# Substitutions in a helical minibinder against a vigilin-like protein

A phenylalanine on one of the target's helices stood out at this site, offering a broad aromatic face between a strand bearing acidic and aliphatic side chains and a hydrophobic patch near the end of the chain. The target was a vigilin-like protein from Euteleostomi, possibly a single domain of it, and the binder was an 82-residue minibinder.

Target sequence: ENERTKDLIVEQRFHRTIIGQKGEKIKEVRDKFPEVIINFPDPSQKSDIVQLRGPKNEVEKCAKFLQKIIADLIENSFSLSVPIFKQFHKNIIGKGGANIKKVRL

Starting binder: SLPRELSYLIIYYKIRAKKLKKNKKELKKRQKKTIKYLKAAGQKKKAKQIKKTLKAQLKVYKKVIKKAKKAAKLAKKLKKKN

Folding the sequences together gives this model.
């Protein structure tokens, strides 16, 4: 009765990361929201639109959950493949730059 | 050496900010086309929904870009002190 269809913007470049190699990652989301149908577009469509369909409250919860994953991907998906850069980042700057502020000479 | 490592960090965050800006710009461009198409097809409700979702994601991009720029400035300031 309270069915809702909601379109989310999920950049196509994140689709494989959210789905996982054999769908194992999206299965976790589907298991958490079993009443919500999550439709990813065919890769050939080059679309950023992911459709959620299901009970109104569950669709909204699922949307919030996915949007948090997307925000984390935007924040954390960039890296240069330079292991020393990554290790240096952890040791000197720390999460959010707090460690730089603590280094006093 | 610490000054050399700080120089790499400045470059890292500048490149990160540039790539984030590019991704934000491309997303905005693609979705403006989508919104224009939906309005032309008479799907005003769907166009409004996409516009709202786009605005929220552009705010996330803006926040993350600001963080990257701040990190580059902090590394540059620390390099000058050492």
């Amino acid at each position: 009765e309270n069915e809702r269809t909601k379109d989310l913007i999920v950049e196509q470049r994140f689709h494989r990361t959210i789905i996982g190699q054999k769908g194992e990652k999206i299965k976790e989301v589907r298991d958490k929201f079993p009443e919500v149908i999550i439709n990813f577009p065919d890769p050939s469509q080059k679309s950023d639109i992911v459709q959620l369909r299901g009970p109104k409250n569950e669709v909204e919860k699922c949307a919030k959950f996915l949007q948090k994953i997307i925000a984390d991907l935007i924040e954390n998906s960039f890296s240069l493949s330079v292991p020393i850069f990554k290790q240096f980042h952890k040791n000197i700057i720390g999460k959010g730059g707090a460690n730089i502020k603590k280094v006093r000479l | 050496s610490l000054p050399r490592e700080l120089s790499y960090l400045i470059i890292y965050y500048k490149i990160r900010a540039k790539k984030l800006k590019k991704n934000k710009k491309e997303l905005k461009k693609r979705q403006k086309k989508t919104i224009k198409y939906l309005k032309a097809a008479g799907q005003k409700k769907k166009a409004k929904q996409i516009k709202k979702t786009l605005k929220a994601q552009l705010k996330v991009y803006k926040k993350v870009i600001k963080k990257a720029k701040k990190a580059a400035k902090l590394a540059k300031k620390l390099k000058k002190k050492n």

All structures and binding outcomes here came from computation, and none was measured.

The binder's first helix lay across that phenylalanine, target Phe78, and neighbouring Phe85 and Phe88. Its second helix ran from target Asp7 and Ile9 past Ile74 and Glu75. Each step altered the working design, meaning the best one so far. Residues belong to the binder unless marked as the target's.

## 1. Lys46→Arg

Carrying Lys46→Arg, the binder was predicted to bind better than the starting design. Both side chains formed a salt bridge from the second helix to target Asp7, while Gln49 and Thr53 lost contacts with target Asp7 and Leu8, respectively. Arginine offers more hydrogen-bond donors, but the contacts did not explain the gain. This became the working design.

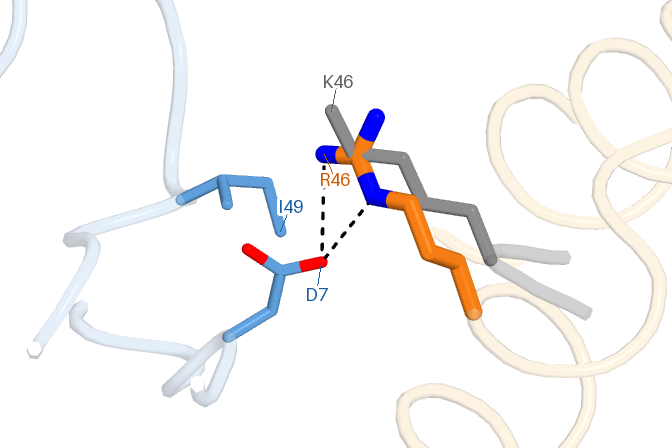
Lys46→Arg beside target Asp7 and Ile49, with the old side chain gray, the new one orange and target residues blue. Each close-up shows one of several predicted models, with close polar atoms joined by dashes; the text follows the consensus of the predictions, so the two can differ.

## 2. Tyr8→Asn + Thr53→Ala

Tyr8→Asn + Thr53→Ala was likely a wash for predicted binding. On the first helix, Tyr8 had rested against target Val82 and Phe85, and the smaller asparagine kept only Phe85. On the second, alanine still reached target Ile9. Neither substitution was kept.

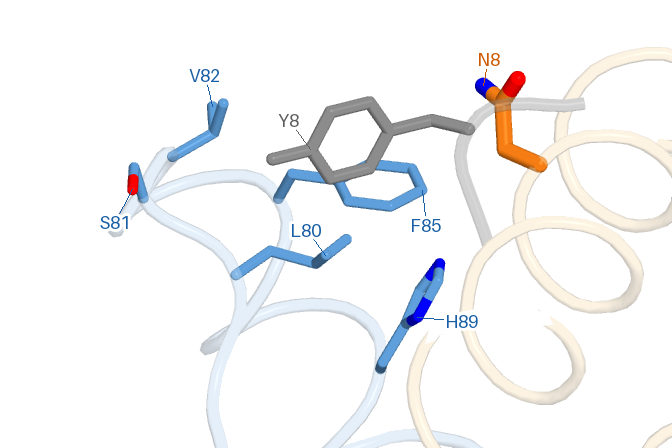
Tyr8→Asn with target Leu80, Ser81, Val82, Phe85 and His89.

## 3. Ile15→Met

With Ile15→Met, predicted binding held steady. This first-helix position traded target Phe78 for Leu80, and Leu9 lost target Ile93. One hydrophobic contact may simply have replaced another. The working design stood.

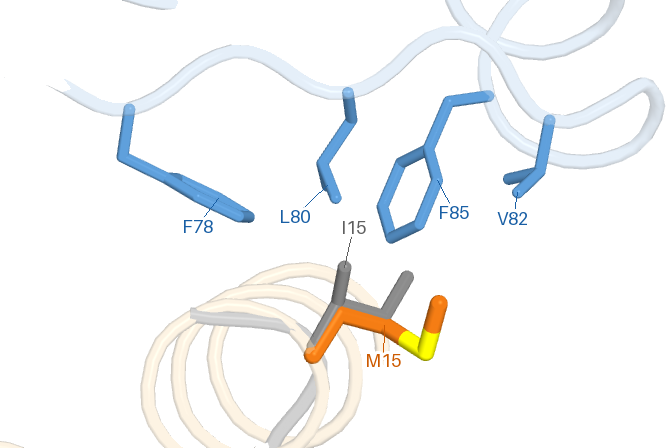
Ile15→Met near target Phe78, Leu80, Val82 and Phe85, with the old binder laid onto the new pose.

## 4. Tyr8→His + Arg30→Glu

Relative to the working design, Tyr8→His + Arg30→Glu made a poorer predicted binder. Histidine only grazed target Phe85 and lost Val82, while glutamate gave up the first helix's salt bridge to target Asp48. The pose shifted, drawing Leu9 and Tyr12 off target His89. Placing an acid near Asp48 was a plausible cause, since Asn8 had been tolerated, but neither substitution was tried alone. Both were dropped.

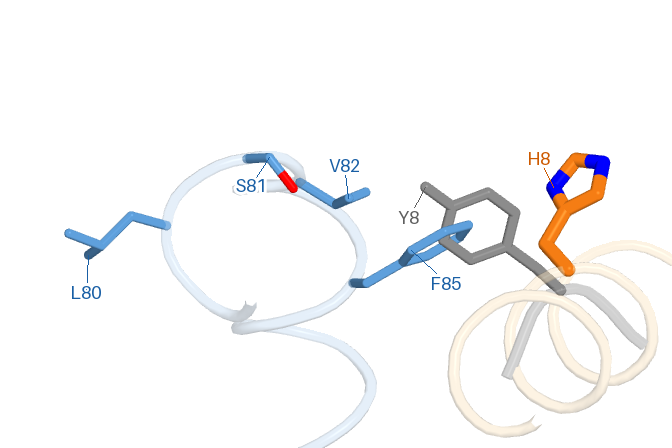
Tyr8→His with target Leu80, Ser81, Val82 and Phe85.

## 5. Thr53→Ala

Carrying Thr53→Ala alone, the binder was expected to bind like the working design. Alanine's methyl group still met target Ile9, suggesting that threonine's hydroxyl added little. The substitution was not kept at this step.

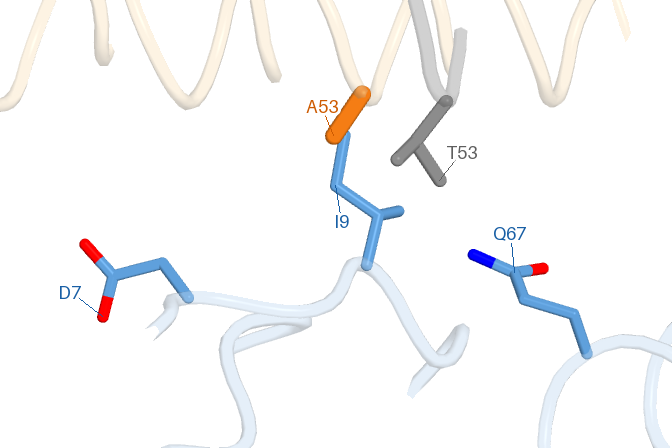
Thr53→Ala with target Asp7, Ile9 and Gln67.

## 6. Ile15→Met + Arg16→Lys + Lys19→Tyr + Thr53→Ala

Ile15→Met + Arg16→Lys + Lys19→Tyr + Thr53→Ala was likely an improvement in predicted binding. Met15 added target Phe85 to its contact with Phe78, Lys16 preserved the hydrogen bond to the target Glu75 backbone, and Ala53 stayed on target Ile9. Where Lys19 had only leaned on target Phe78, tyrosine also covered target Ser77 and Ser81 and hydrogen-bonded to Arg13 and Ser81.

The pose shifted, bringing Glu5, Leu20 and Leu27 onto target Ile92, Ile74 and Ile9, respectively, while Leu9 left target His89 and Ile93. Fuller coverage around target Phe78 may have helped, but no single substitution could be credited. All four entered the working design.

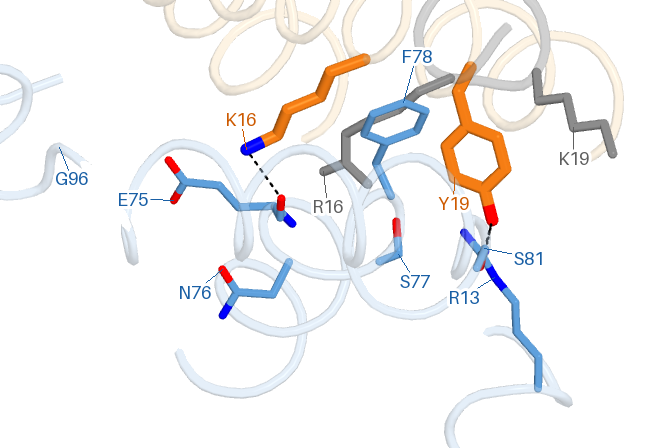
Arg16→Lys and Lys19→Tyr with target Arg13, Glu75, Ser77, Phe78 and Ser81.

## 7. Met15→Ile + Lys16→Arg + Tyr19→Arg + Gln57→Asn

With Met15→Ile + Lys16→Arg + Tyr19→Arg + Gln57→Asn, computed binding stayed level. Ile15 and Arg19 retained only target Phe78, and Arg16 kept the backbone bond to target Glu75. On the second helix, the shorter Asn57 still bonded to the target Ile9 backbone but no longer reached Gln67. The contacts did not show why these losses cost so little. None was carried forward.

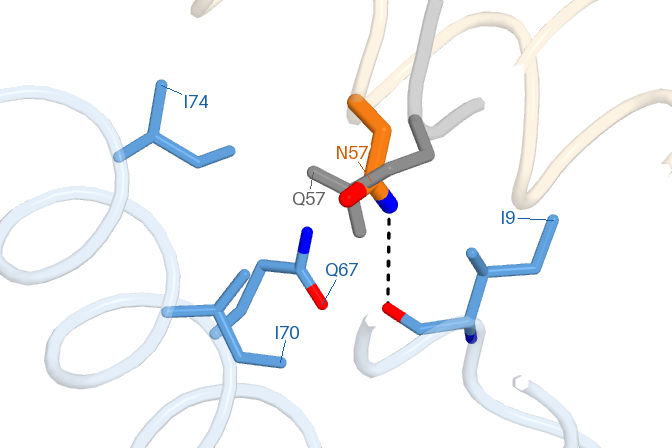
Gln57→Asn with target Ile9, Gln67, Ile70 and Ile74.

## 8. Leu9→Tyr + Gln31→Ser

Relative to the working design, Leu9→Tyr + Gln31→Ser gave an equivalent predicted binder. Early in the first helix, position 9 exchanged target Ile100 for Ile92 and kept Leu105. Serine was too short to retain glutamine's hydrogen bond to target Asp48 and scarcely reached Ile9. The pair was set aside.

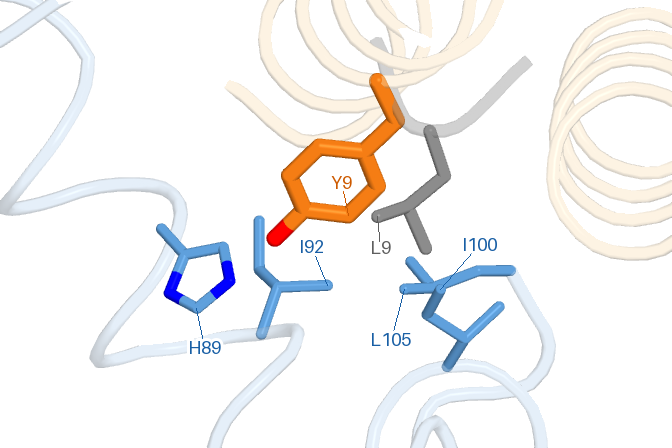
Leu9→Tyr with target His89, Ile92, Ile100 and Leu105.

## 9. Leu20→Asp

Carrying Leu20→Asp, the binder was predicted to bind about as well as the working design. Aspartate nearly lost leucine's contact with target Ile74, while Asn23 regained target Arg13. Tolerance of a charge suggested that this first-helix position was peripheral. Leu20 stayed.

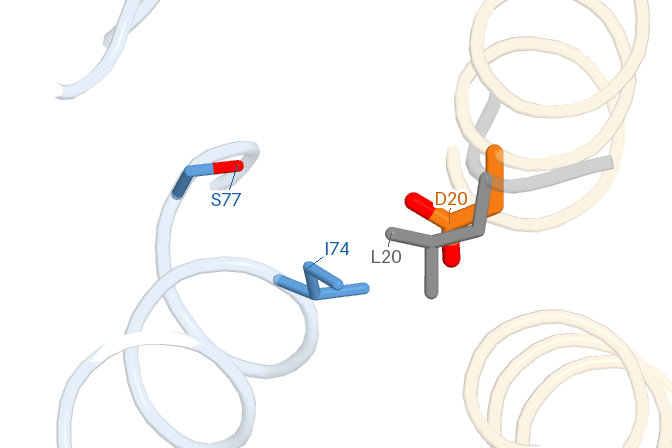
Leu20→Asp with target Ile74 and Ser77.

## 10. Ile11→Ser + Val60→Glu

Ile11→Ser + Val60→Glu likely made no difference to modelled binding. Serine lost the first-helix contact with target Phe85. On the second helix, glutamate lay against target Ala71 as valine had, perhaps using its methylene groups. Neither was adopted.

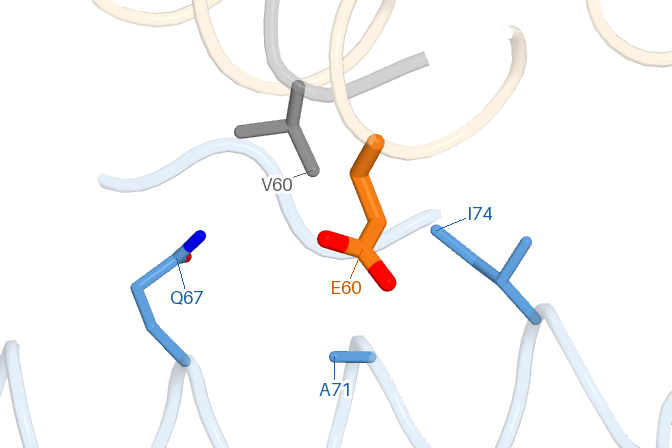
Val60→Glu with target Gln67, Ala71 and Ile74.

## 11. Glu5→Phe + Ala75→Gly

With Glu5→Phe + Ala75→Gly, predicted binding was essentially unchanged. Near the start of the first helix, phenylalanine met target Ile92 just as glutamate had, finding no additional partner. Glycine removed a marginal second-helix contact with target Leu105. The working design stood.

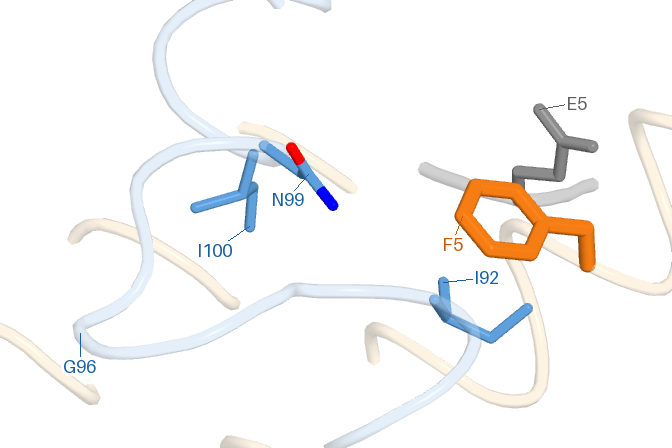
Glu5→Phe with target Ile92, Gly96, Asn99 and Ile100.

## 12. Tyr19→Thr + Arg46→Lys

Relative to the working design, Tyr19→Thr + Arg46→Lys left a comparable predicted binder. Threonine kept target Phe78 but lost the hydrogen bonds to target Arg13 and Ser81. Lysine maintained the salt bridge to target Asp7. In this background, neither tyrosine nor arginine appeared essential, though both remained in the working design.

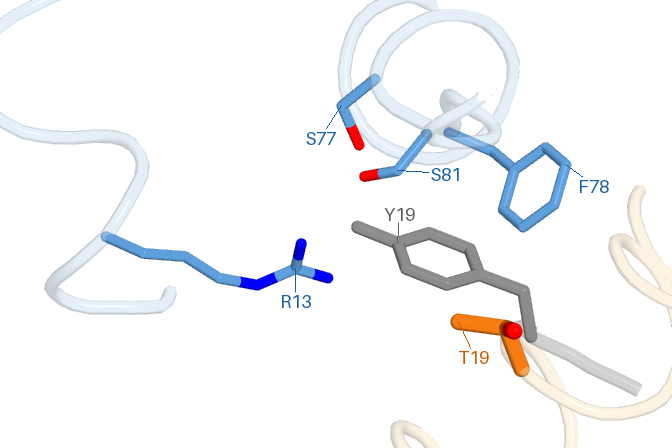
Tyr19→Thr with target Arg13, Ser77, Phe78 and Ser81.

## 13. Ala56→Ile + Gln57→Thr

Carrying Ala56→Ile + Gln57→Thr, the binder was predicted to bind better than the working design. Midway along the second helix, isoleucine reached target Gln67, where alanine had made no lasting contact. Threonine stayed against target Ile9 but surrendered the hydrogen bonds to its backbone and to target Gln67. Val60 gained target Ile74, and Leu54 left target Ile9. Close-fitting branched side chains may have outweighed the lost bonds, although the two substitutions were not separated. Both joined the working design.

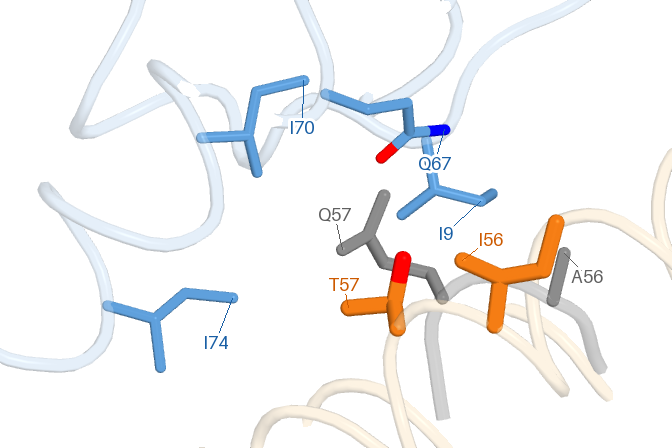
Gln57→Thr and Ala56→Ile with target Ile9, Gln67, Ile70 and Ile74.

## 14. Leu9→Phe + Leu27→Val

Leu9→Phe + Leu27→Val was likely a wash in predicted affinity. Position 9 moved from target Ile92 to Val103, another hydrophobic partner. Farther along the first helix, the shorter valine kept target Glu11 but lost Ile9 and Asp48. Neither was retained.

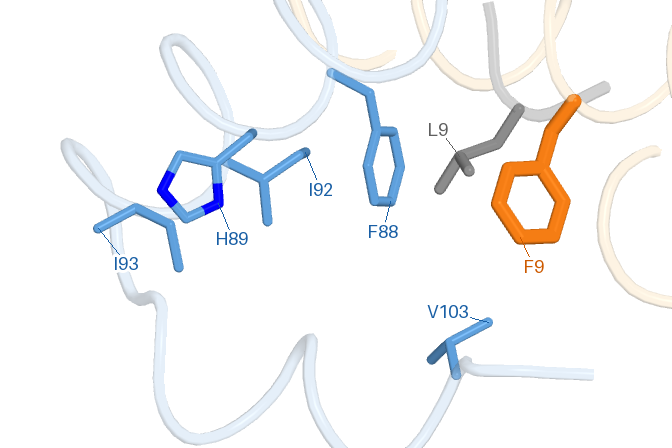
Leu9→Phe with target Phe88, His89, Ile92, Ile93 and Val103.

## 15. Tyr12→Val

With Tyr12→Val, computed binding held steady. Tyrosine had extended from the first helix to target Phe78, Phe85 and His89 and hydrogen-bonded to Ser79. Valine merely brushed target Phe78, and the pose shifted. The contacts did not explain why so large a loss was tolerated. Tyr12 stayed.

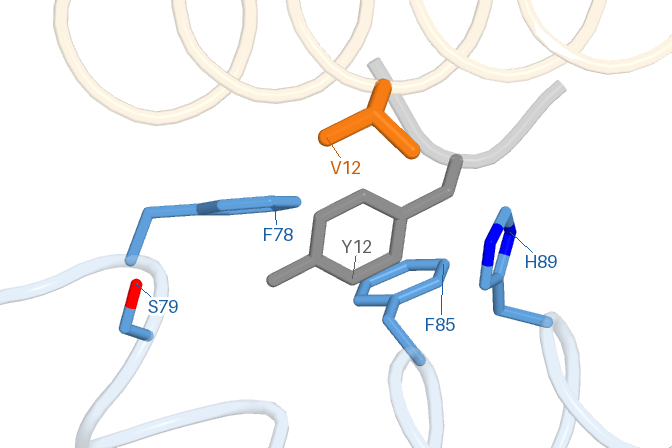
Tyr12→Val with target Phe78, Ser79, Phe85 and His89.

## 16. Leu74→Trp

Relative to the working design, Leu74→Trp produced an equivalent predicted binder. Late in the second helix, the larger ring met target Ile100 instead of Leu105, apparently an even hydrophobic trade. It was not kept.

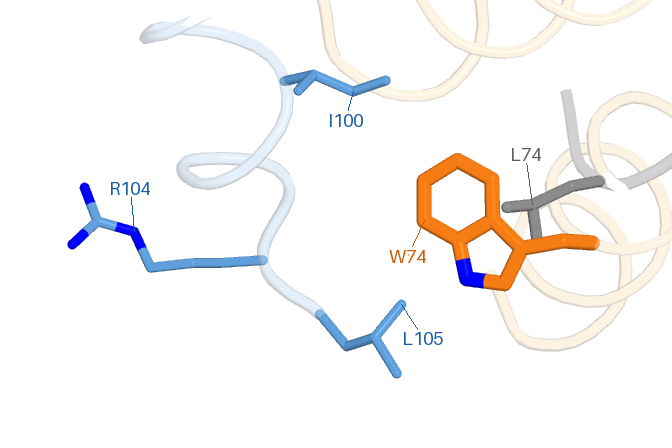
Leu74→Trp with target Ile100, Arg104 and Leu105.

## 17. Tyr19→Asn + Arg46→Glu

Carrying Tyr19→Asn + Arg46→Glu, the binder was expected to bind like the working design. Asparagine kept only target Phe78, and glutamate lost the salt bridge to target Asp7. The pose shifted, with Glu5 gaining target Phe88 and Leu54 regaining target Ile9. This rearrangement may have offset the losses. Neither substitution was kept.

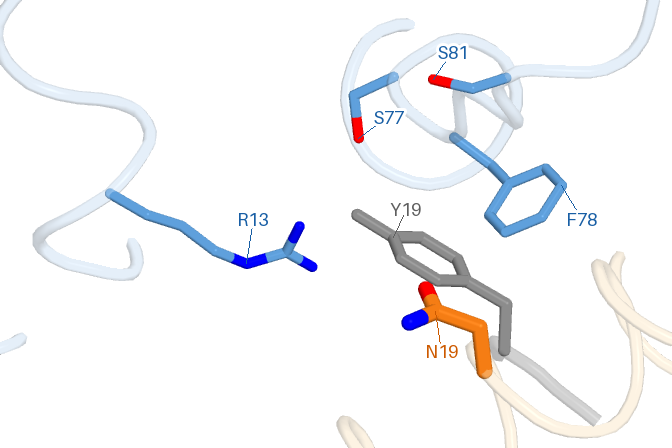
Tyr19→Asn with target Arg13, Ser77, Phe78 and Ser81.

## What this target wants from a binder

The best design came from step 13 and carried Met15, Lys16, Tyr19, Arg46, Ala53, Ile56 and Thr57. It was predicted to bind far better than the start, with a confidently modelled interface.

Final binder: SLPRELSYLIIYYKMKAKYLKKNKKELKKRQKKTIKYLKAAGQKKRAKQIKKALKITLKVYKKVIKKAKKAAKLAKKLKKKN

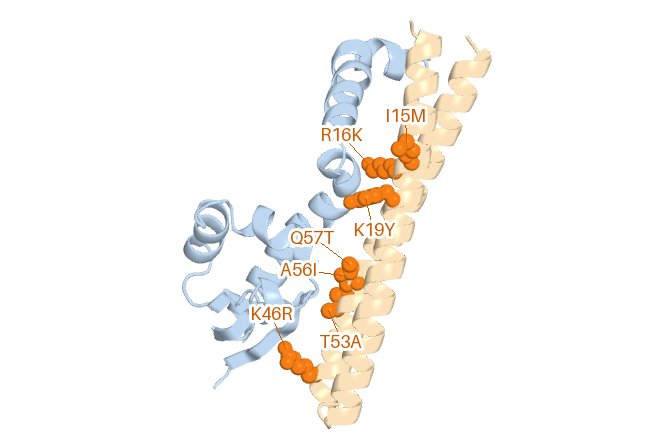
The whole final complex, with the target pale blue, the binder pale orange and side chains that differ from the start as orange spheres.

The predictions favored a first helix covering target Phe78 and Phe85 with aromatic or hydrophobic side chains, here Tyr12, Met15 and Tyr19, with lysine or arginine at 16 bonding to the target Glu75 backbone. The benefit seemed collective, since either tyrosine could be replaced without a clear cost.

On the second helix, they favored branched Ile56 and Thr57 together against target Gln67 and Ile9. Tyr61 hydrogen-bonded to target Glu11 and Arg13, and Lys67 paired with target Glu75, though neither was varied. Arg30 and Arg46 supplied positive partners for target Asp48 and Asp7, but the advantage of Arg46 seemed to depend on its background.

The predictions gave no reason to add aromatic bulk at positions 5, 9 or 74, and tolerated acids at 20 and 60. The change they advised against was His8 together with Glu30, which thinned the packing on target Phe85 and replaced the salt bridge to target Asp48 with a like charge.